# Designing a minibinder for the PPC domain of AT-hook motif nuclear-localized protein 15

The surface this minibinder covers consists of an exposed β-strand edge, the adjoining sheet face with its nonpolar side chains and serines, and a nearby helix bearing arginines. It belongs to the PPC domain of AT-hook motif nuclear-localized protein 15 from Arabidopsis thaliana.

Target sequence: PNSLQSHVLEIATGADVAESLNAFARRRGRGVSVLSGSGLVTNVTLRQPAASGGVVSLRGQFEILSMCGAFLPTSGSPAAAAGLTIYLAGAQGQVVGGGVAGPLIASGPVIVIAATFCNATYERLPIEEEQQQEQPLQLE

Starting binder, 68 residues: NSNRPLQLYEREFRVRLRSERTGATIELLVTVIFISDENDEDKIDARAQRLLDHGVRELSRLFQEANQ

Backbone model:
């Protein structure tokens, strides 16, 4: 609880939402839990949860209906990026969702609501103090 | 001229949320983060406030859902 802090991030048009969140997690040295997202994205690639597990490329602009996932503060590893799950509304009112499997480019400002949490270093001990420790201990 | 560099802005707010179902309250520190080439502090504060208002609506919705 004391190590949980809320953030409202505006991700600029043209930026990759997932990469921006990953960079934020690395810069803060904290895990990032995505609580909500809103805005417009373009040319999204999703991994479907259906039996085939295939990847679907969606052309054009979509509105974010919901977004959730987590990013850990691992330095630079592409495999360490936690999957984002996103649900989108298309221009014809269709709803499509899945895990983000490629670039997630903002086509207008995207606002993400996130919370940050510490890795396991301090989570093993009861912490009754405030978040006075902006100390990035060695996470490596 | 107006070719100012982009800068990262962060503004911190104290926000109190109340559950409509139970009346329970929590107090959060909410940091609003954005990039802008604006240097007028009043305009920066106004943008931060708009982002905060959006964020508070979403945080409130999530808080209500968690208390169902």
């Amino acid at each position: 609880p004391n190590s949980l802090q809320s953030h409202v991030l505006e991700i600029a048009t043209g930026a990759d939402v997932a990469e921006s969140l990953n960079a934020f997690a690395r810069r803060r040295g904290r895990g990032v839990s995505v609580l909500s997202g809103s805005g417009l994205v373009t040319n999204v690639t999703l991994r479907q949860p259906a039996a085939s597990g295939g990847v679907v490329s969606l052309r054009g602009q979509f509105e974010i209906l919901s977004m959730c996932g987590a990013f850990l503060p691992t330095s630079g590893s592409p495999a360490a990026a936690a999957g984002l799950t996103i649900y989108l509304a298309g221009a014809q009112g269709q709803v499509v969702g899945g895990g983000v499997a490629g670039p997630l480019i903002a086509s207008g400002p995207v606002i993400v609501i996130a919370a940050t949490f510490c890795n396991a270093t301090y989570e093993r001990l009861p912490i009754e103090e405030e978040q006075q420790q902006e100390q990035p201990l060695q996470l490596e | 001229n107006s070719n100012r560099p982009l800068q990262l802005y962060e503004r911190e707010f104290r926000v109190r949320l109340r559950s409509e179902r139970t009346g329970a309250t929590i107090e959060l520190l909410v940091t609003v983060i954005f990039i802008s080439d604006e240097n007028d502090e009043d305009k920066i504060d106004a943008r931060a406030q708009r982002l905060l208002d959006h964020g508070v609506r979403e945080l409130s919705r999530l808080f209500q859902e968690a208390n169902q």

All structures and binding outcomes here are computed rather than measured.

In the starting design, the binder's second strand pairs with the backbone of target S6, V8 and E10. The binder's helix lies across the sheet face, over target L35, I111 and I113, while the binder's own E10, on its first strand, forms salt bridges with target R27 and R28. Every mutation is in the binder, and each trial is built on and compared with the best design so far.

## Trial 1

Q: What happens with L8E in the first strand and R47L in the helix?

A: The pair underperforms in silico, so the starting design stays. Binder L8 only grazes target R27, whereas binder R47 forms a salt bridge with target E10. The mutant cannot be placed reliably, leaving its contacts unknown. Leucine cannot pair with a carboxylate, which may explain the loss, but the trial does not separate the mutations.

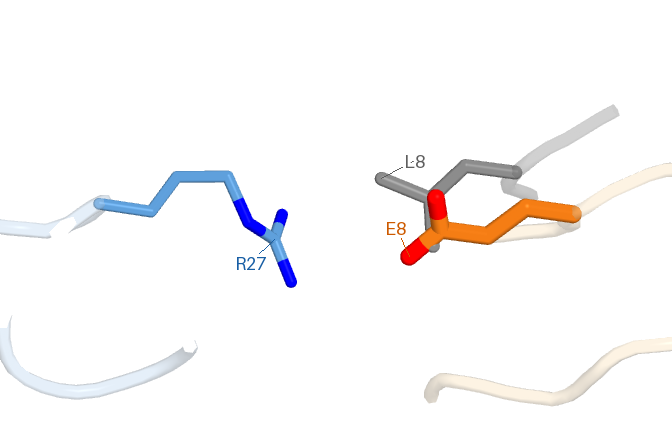
The L8E site beside target R27, with the old side chain gray, the new one orange and the target's residues blue. These views use one predicted model apiece and draw its polar contacts as dashes; some don't hold up in repeat predictions, and the text doesn't count them.

## Trial 2

Q: How does the helix respond to L51H and G55W?

A: A large predicted loss follows, and neither is kept. Binder L51 rests against target E10 and I111, and binder G55 lies just within reach of target V8 and I113. No dependable binding arrangement emerges for the mutant. Histidine brings polarity to a packing position, and tryptophan may be too bulky to fit between helix and sheet; either could be responsible.

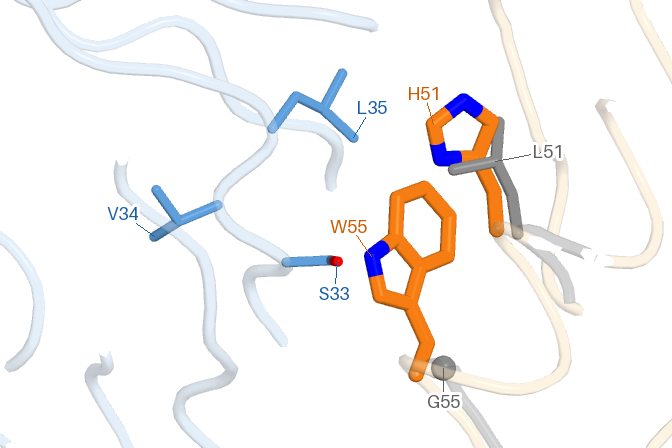
G55W and L51H near target S33, V34 and L35, with the old binder overlaid on the new pose.

## Trial 3

Q: What does the helix mutation R47H do alone?

A: It is predicted to boost binding and is carried forward. The arginine's salt bridge with target E10 becomes a hydrogen bond from histidine. The shorter, less flexible side chain may meet the glutamate more comfortably in this design, although the contacts alone do not establish why.

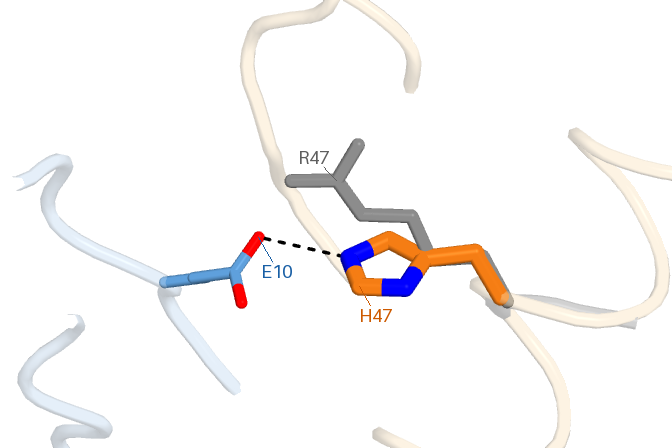
R47H beside target E10.

## Trial 4

Q: What follows from E12N in the first strand and L51I in the helix?

A: The variant underperforms badly in silico and is dropped. Binder E12 has no lasting contact with the target, while binder L51 sits against target E10 and I111; the mutant's placement is uncertain. Isoleucine is also nonpolar, but it branches closer to the backbone and may fit this spot poorly. E12N could instead unsettle the binder's own sheet.

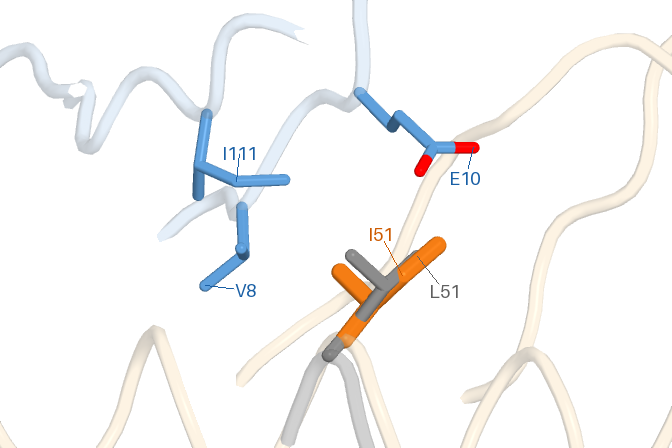
L51I with target V8, E10 and I111.

## Trial 5

Q: How do T31S in the second strand and L62I in the helix fare?

A: Together they give a predicted gain, and both join R47H in the best design so far. Binder S31 keeps the threonine's backbone hydrogen bonds with target S6 and V8 and adds a hydrogen bond to target H7. Binder I62 leans on target L35 as the leucine does, and binder V30 regains its starting contact with target S6. A better-seated strand is a plausible explanation, though neither mutation can be credited alone.

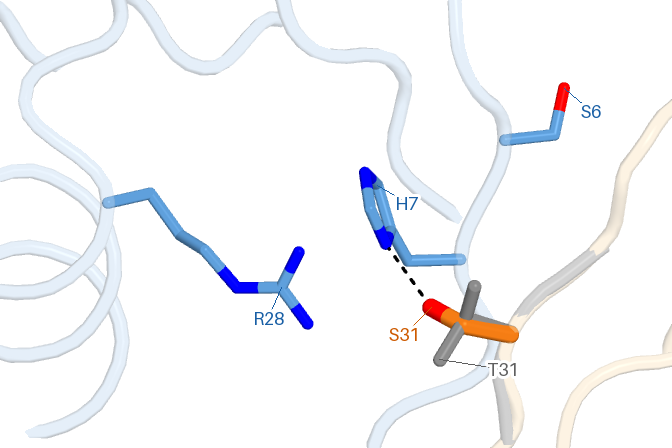
T31S with target S6, H7 and R28.

## Trial 6

Q: What is the effect of the reversion H47R combined with H54Y, both in the helix?

A: Predicted binding is about the same, so neither is adopted. Binder R47 restores the salt bridge to target E10 in place of histidine's hydrogen bond. Binder Y54, like H54, hydrogen-bonds to target S38 and touches target I111, and its larger ring also reaches target I113. The mutations might offset each other, or both might matter little here.

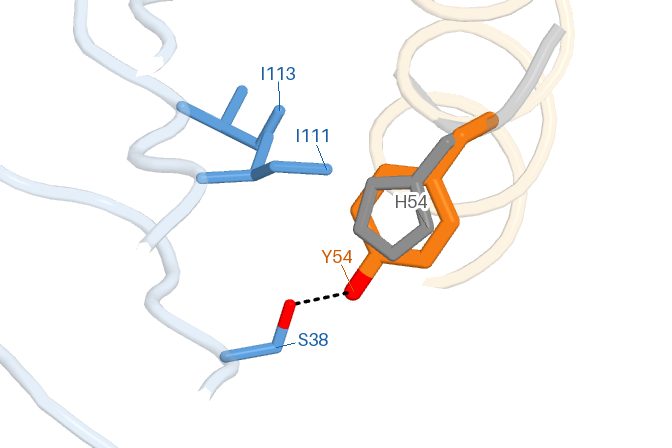
H54Y with target S38, I111 and I113.

## Trial 7

Q: What comes of the neighboring second-strand mutations V32W and I33V?

A: They are predicted to diminish binding sharply and are discarded. Binder V32 nestles against target V8. Binder I33 pairs with the backbone of target V8 and E10, while its side chain meets target L9 and F24. The mutant has no trustworthy modelled position. Tryptophan may crowd the paired strands, and the shorter valine may leave a nonpolar gap.

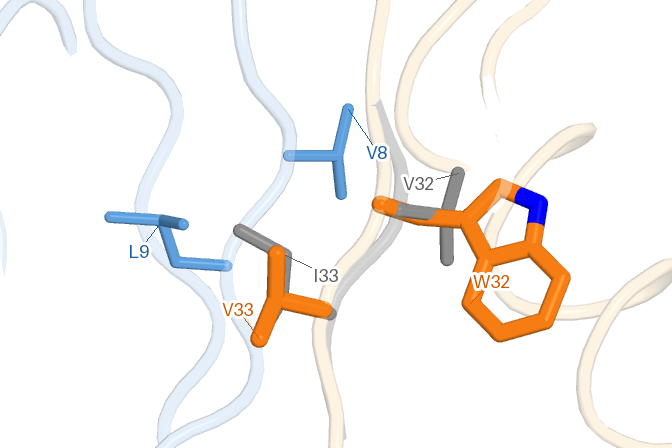
I33V and V32W near target V8 and L9, with the old binder superimposed on the new pose.

## Trial 8

Q: How does the design perform with L51V and H54E in the helix?

A: The result is a predicted loss, and the best design so far stands. Binder V51 still touches target E10 but loses leucine's contact with target I111. Binder E54 gives up histidine's hydrogen bond to target S38 and only brushes I111. Elsewhere, binder L8 settles against target R27, while binder V32 leaves target V8. Both mutations withdraw from I111, suggesting that this nonpolar residue is better covered.

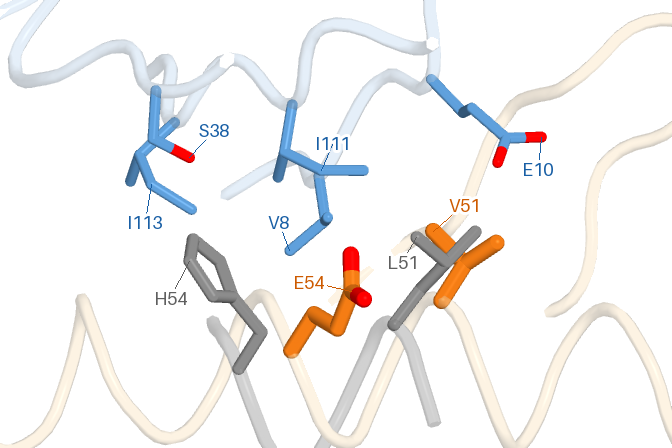
L51V and H54E with target V8, E10, S38, I111 and I113.

## Trial 9

Q: What does the helix mutation H54Y do by itself?

A: It performs about equally in silico and is not kept. Tyrosine extends the packing from target I111 to I113, but in this model it lacks histidine's hydrogen bond to target S38, perhaps an even trade. Binder T22 and A24 also pick up contacts with E140 at the target's chain end, without evident benefit.

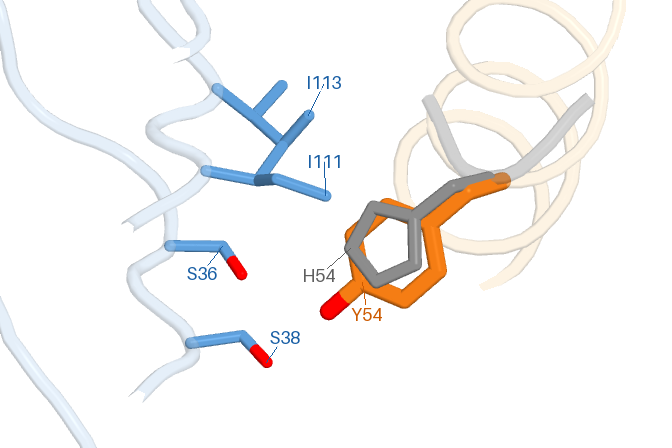
H54Y with target S36, S38, I111 and I113.

## Trial 10

Q: What happens when S31H in the second strand accompanies G55F in the helix?

A: The predicted loss is large, and both are dropped. Binder S31 hydrogen-bonds with target S6, H7 and V8, and binder G55 skims target V8 and I113. The mutant's contacts cannot be assigned with confidence. As in trial 2, an aromatic ring replaces the glycine, which suggests there is little room beneath the helix. Both trials include another mutation, however, and H31 could itself disturb the strand pairing.

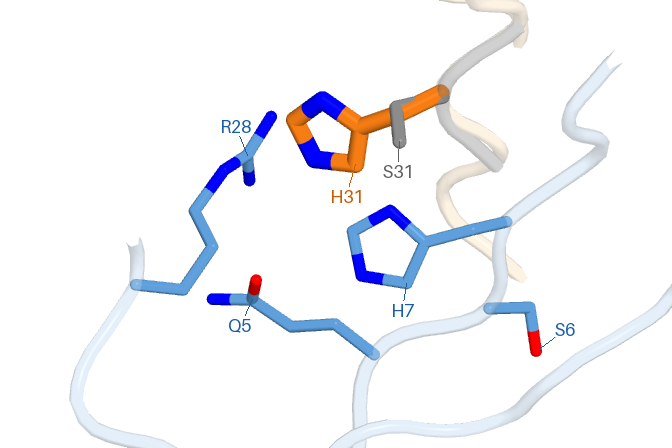
S31H with target Q5, S6, H7 and R28.

## Trial 11

Q: How do L8E in the first strand and H54Y in the helix behave together?

A: This combination outperforms the best design so far in silico, and both are carried forward. Binder E8 turns leucine's glancing contact with target R27 into a salt bridge. Binder Y54 retains the contacts with target S38 and I111 and adds I113, and binder F34 now meets target E10. Since H54Y alone is neutral in the same background, the new charge pair probably supplies the gain, possibly with help from tyrosine. That also makes R47L the likelier cause of the loss in trial 1.

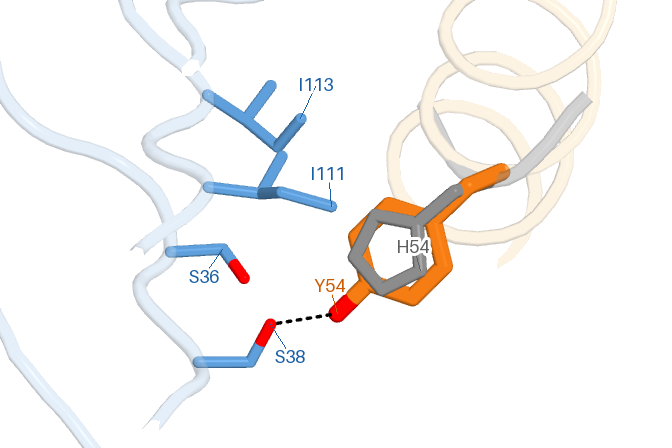
H54Y among target S36, S38, I111 and I113.

## Trial 12

Q: What follows from the reversions S31T in the second strand and H47R in the helix?

A: They are predicted to diminish binding, so S31 and H47 stay. Binder T31 makes the same hydrogen bonds as serine, including the one to target H7, so that bond is not unique to serine. Binder R47 swaps a hydrogen bond for a salt bridge with target E10. Meanwhile, binder V30 loses contact with target S6, and binder I33 with target L9. Looser strand packing may be the cost, though it cannot be traced to either mutation.

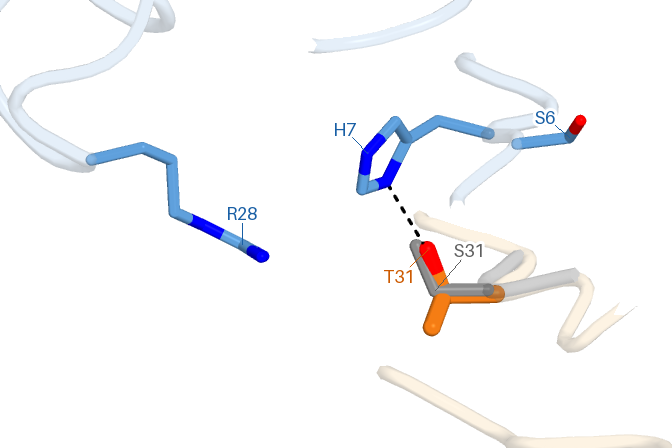
S31T with target S6, H7 and R28.

## Trial 13

Q: What do E27D and L29P do, early in the second strand?

A: Predicted binding hardly changes, and neither is retained. Both positions lose their backbone hydrogen bonds to target L4, although binder P29 still bonds with target S6; proline has no amide hydrogen, but its carbonyl remains an acceptor. Binder R50 gains a salt bridge with target E10, while binder I33, F34 and Y54 lose contacts with target L9, E10 and S38, respectively. The pairing at L4 may be dispensable, or the new bridge may compensate.

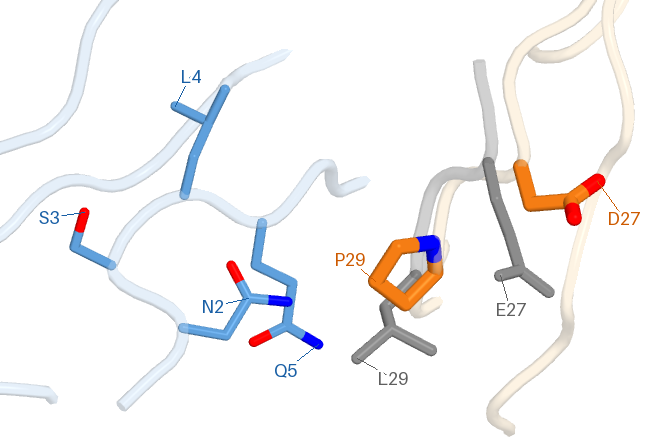
L29P and E27D with target N2, S3, L4 and Q5.

## Trial 14

Q: How does the second strand respond to E27R and V32L?

A: The variant underperforms in silico and is set aside. Binder R27 loses the glutamate's backbone bond to target L4 and only grazes target N2 and I127. Binder L32, like valine, contacts target V8, but binder V30 leaves target S6. Binder E8 now lies against target L137 and the similarly charged E134. Charge repulsion or a shifted strand could explain the loss; the missing L4 bond is less persuasive, given trial 13.

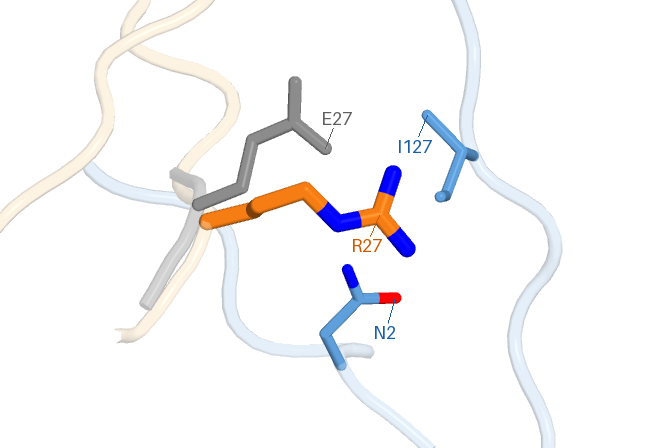
E27R near target N2 and I127, with the old binder overlaid on the new pose.

## Trial 15

Q: What about E27T and L29M in the same strand?

A: There is no clear predicted change, so the best design so far remains. Backbone pairing with target L4 again disappears, while binder M29 keeps the bond to target S6. Binder F34 and I62 lose their contacts with target E10 and L35, respectively, and binder E12 approaches the like-charged target E140. The contacts do not explain why this costs so little, but this end of the strand again appears tolerant.

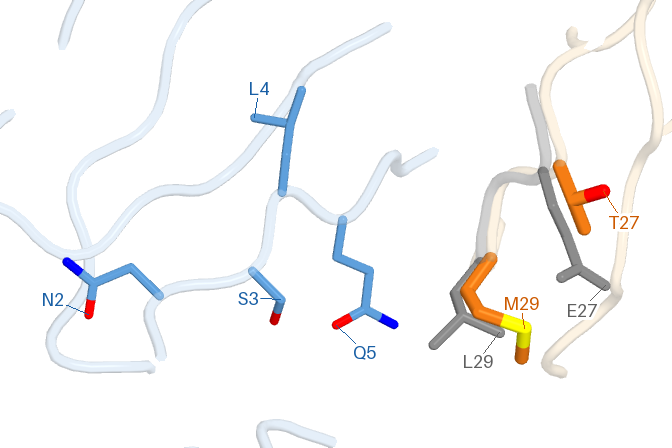
L29M and E27T with target N2, S3, L4 and Q5.

## Trial 16

Q: What is the effect of T25Y in the second strand?

A: It brings a slight predicted loss and is not kept. Neither threonine nor tyrosine makes a persistent contact with the target. In the helix, binder E58, L59 and I62 lose their packing against target I113, S6 and L35, respectively. The larger side chain may shift the helix indirectly.

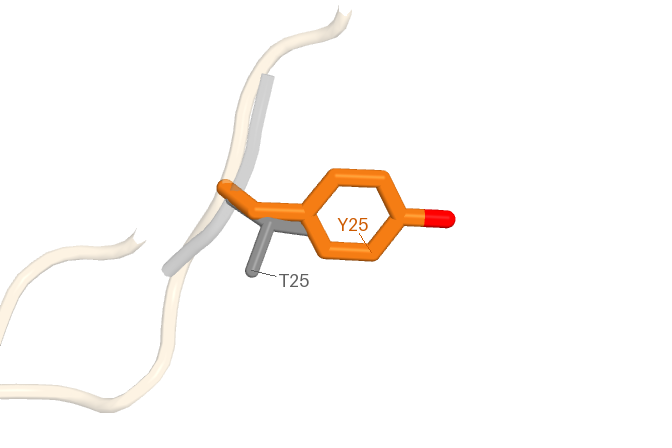
T25Y, with no target residue close enough to be drawn.

## The final design and what the target wants

The overall best design comes from trial 11. It carries L8E, T31S, R47H, H54Y and L62I, and it far outperforms the starting design in silico, with a confidently predicted interface.

Final sequence: NSNRPLQEYEREFRVRLRSERTGATIELLVSVIFISDENDEDKIDAHAQRLLDYGVRELSRIFQEANQ

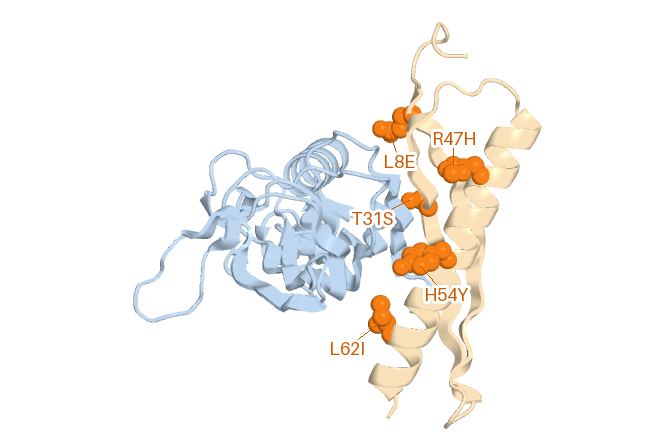
The whole final complex, with the target pale blue, the binder pale orange and the side chains that differ from the start as orange spheres.

The predictions favor a binder strand whose positions 29, 31 and 33 pair with the backbone of target S6, V8 and E10. The preferred side chains are a small polar serine at 31 near target H7, a compact valine at 32 against target V8, and isoleucine at 33 against target L9 and F24. Pairing with target L4 appears less important.

On the binder's helix, they favor leucine at 51 and tyrosine or histidine at 54 over target I111, with glycine left at 55. Histidine at 47 suits target E10, although its advantage over arginine is not seen in every combination. Binder E58 hydrogen-bonds to target S36, and the nonpolar binder L59 and I62 cover target I113 and L35. On the first strand, glutamates at binder positions 8 and 10 complement target R27 and R28.

The predictions argue against aromatic bulk at binder positions 32 and 55, replacing L51, shortening I33, an acidic residue at 54 and leucine at 47. Each of these cautions comes from paired mutations, so it marks a likely risk rather than an isolated effect.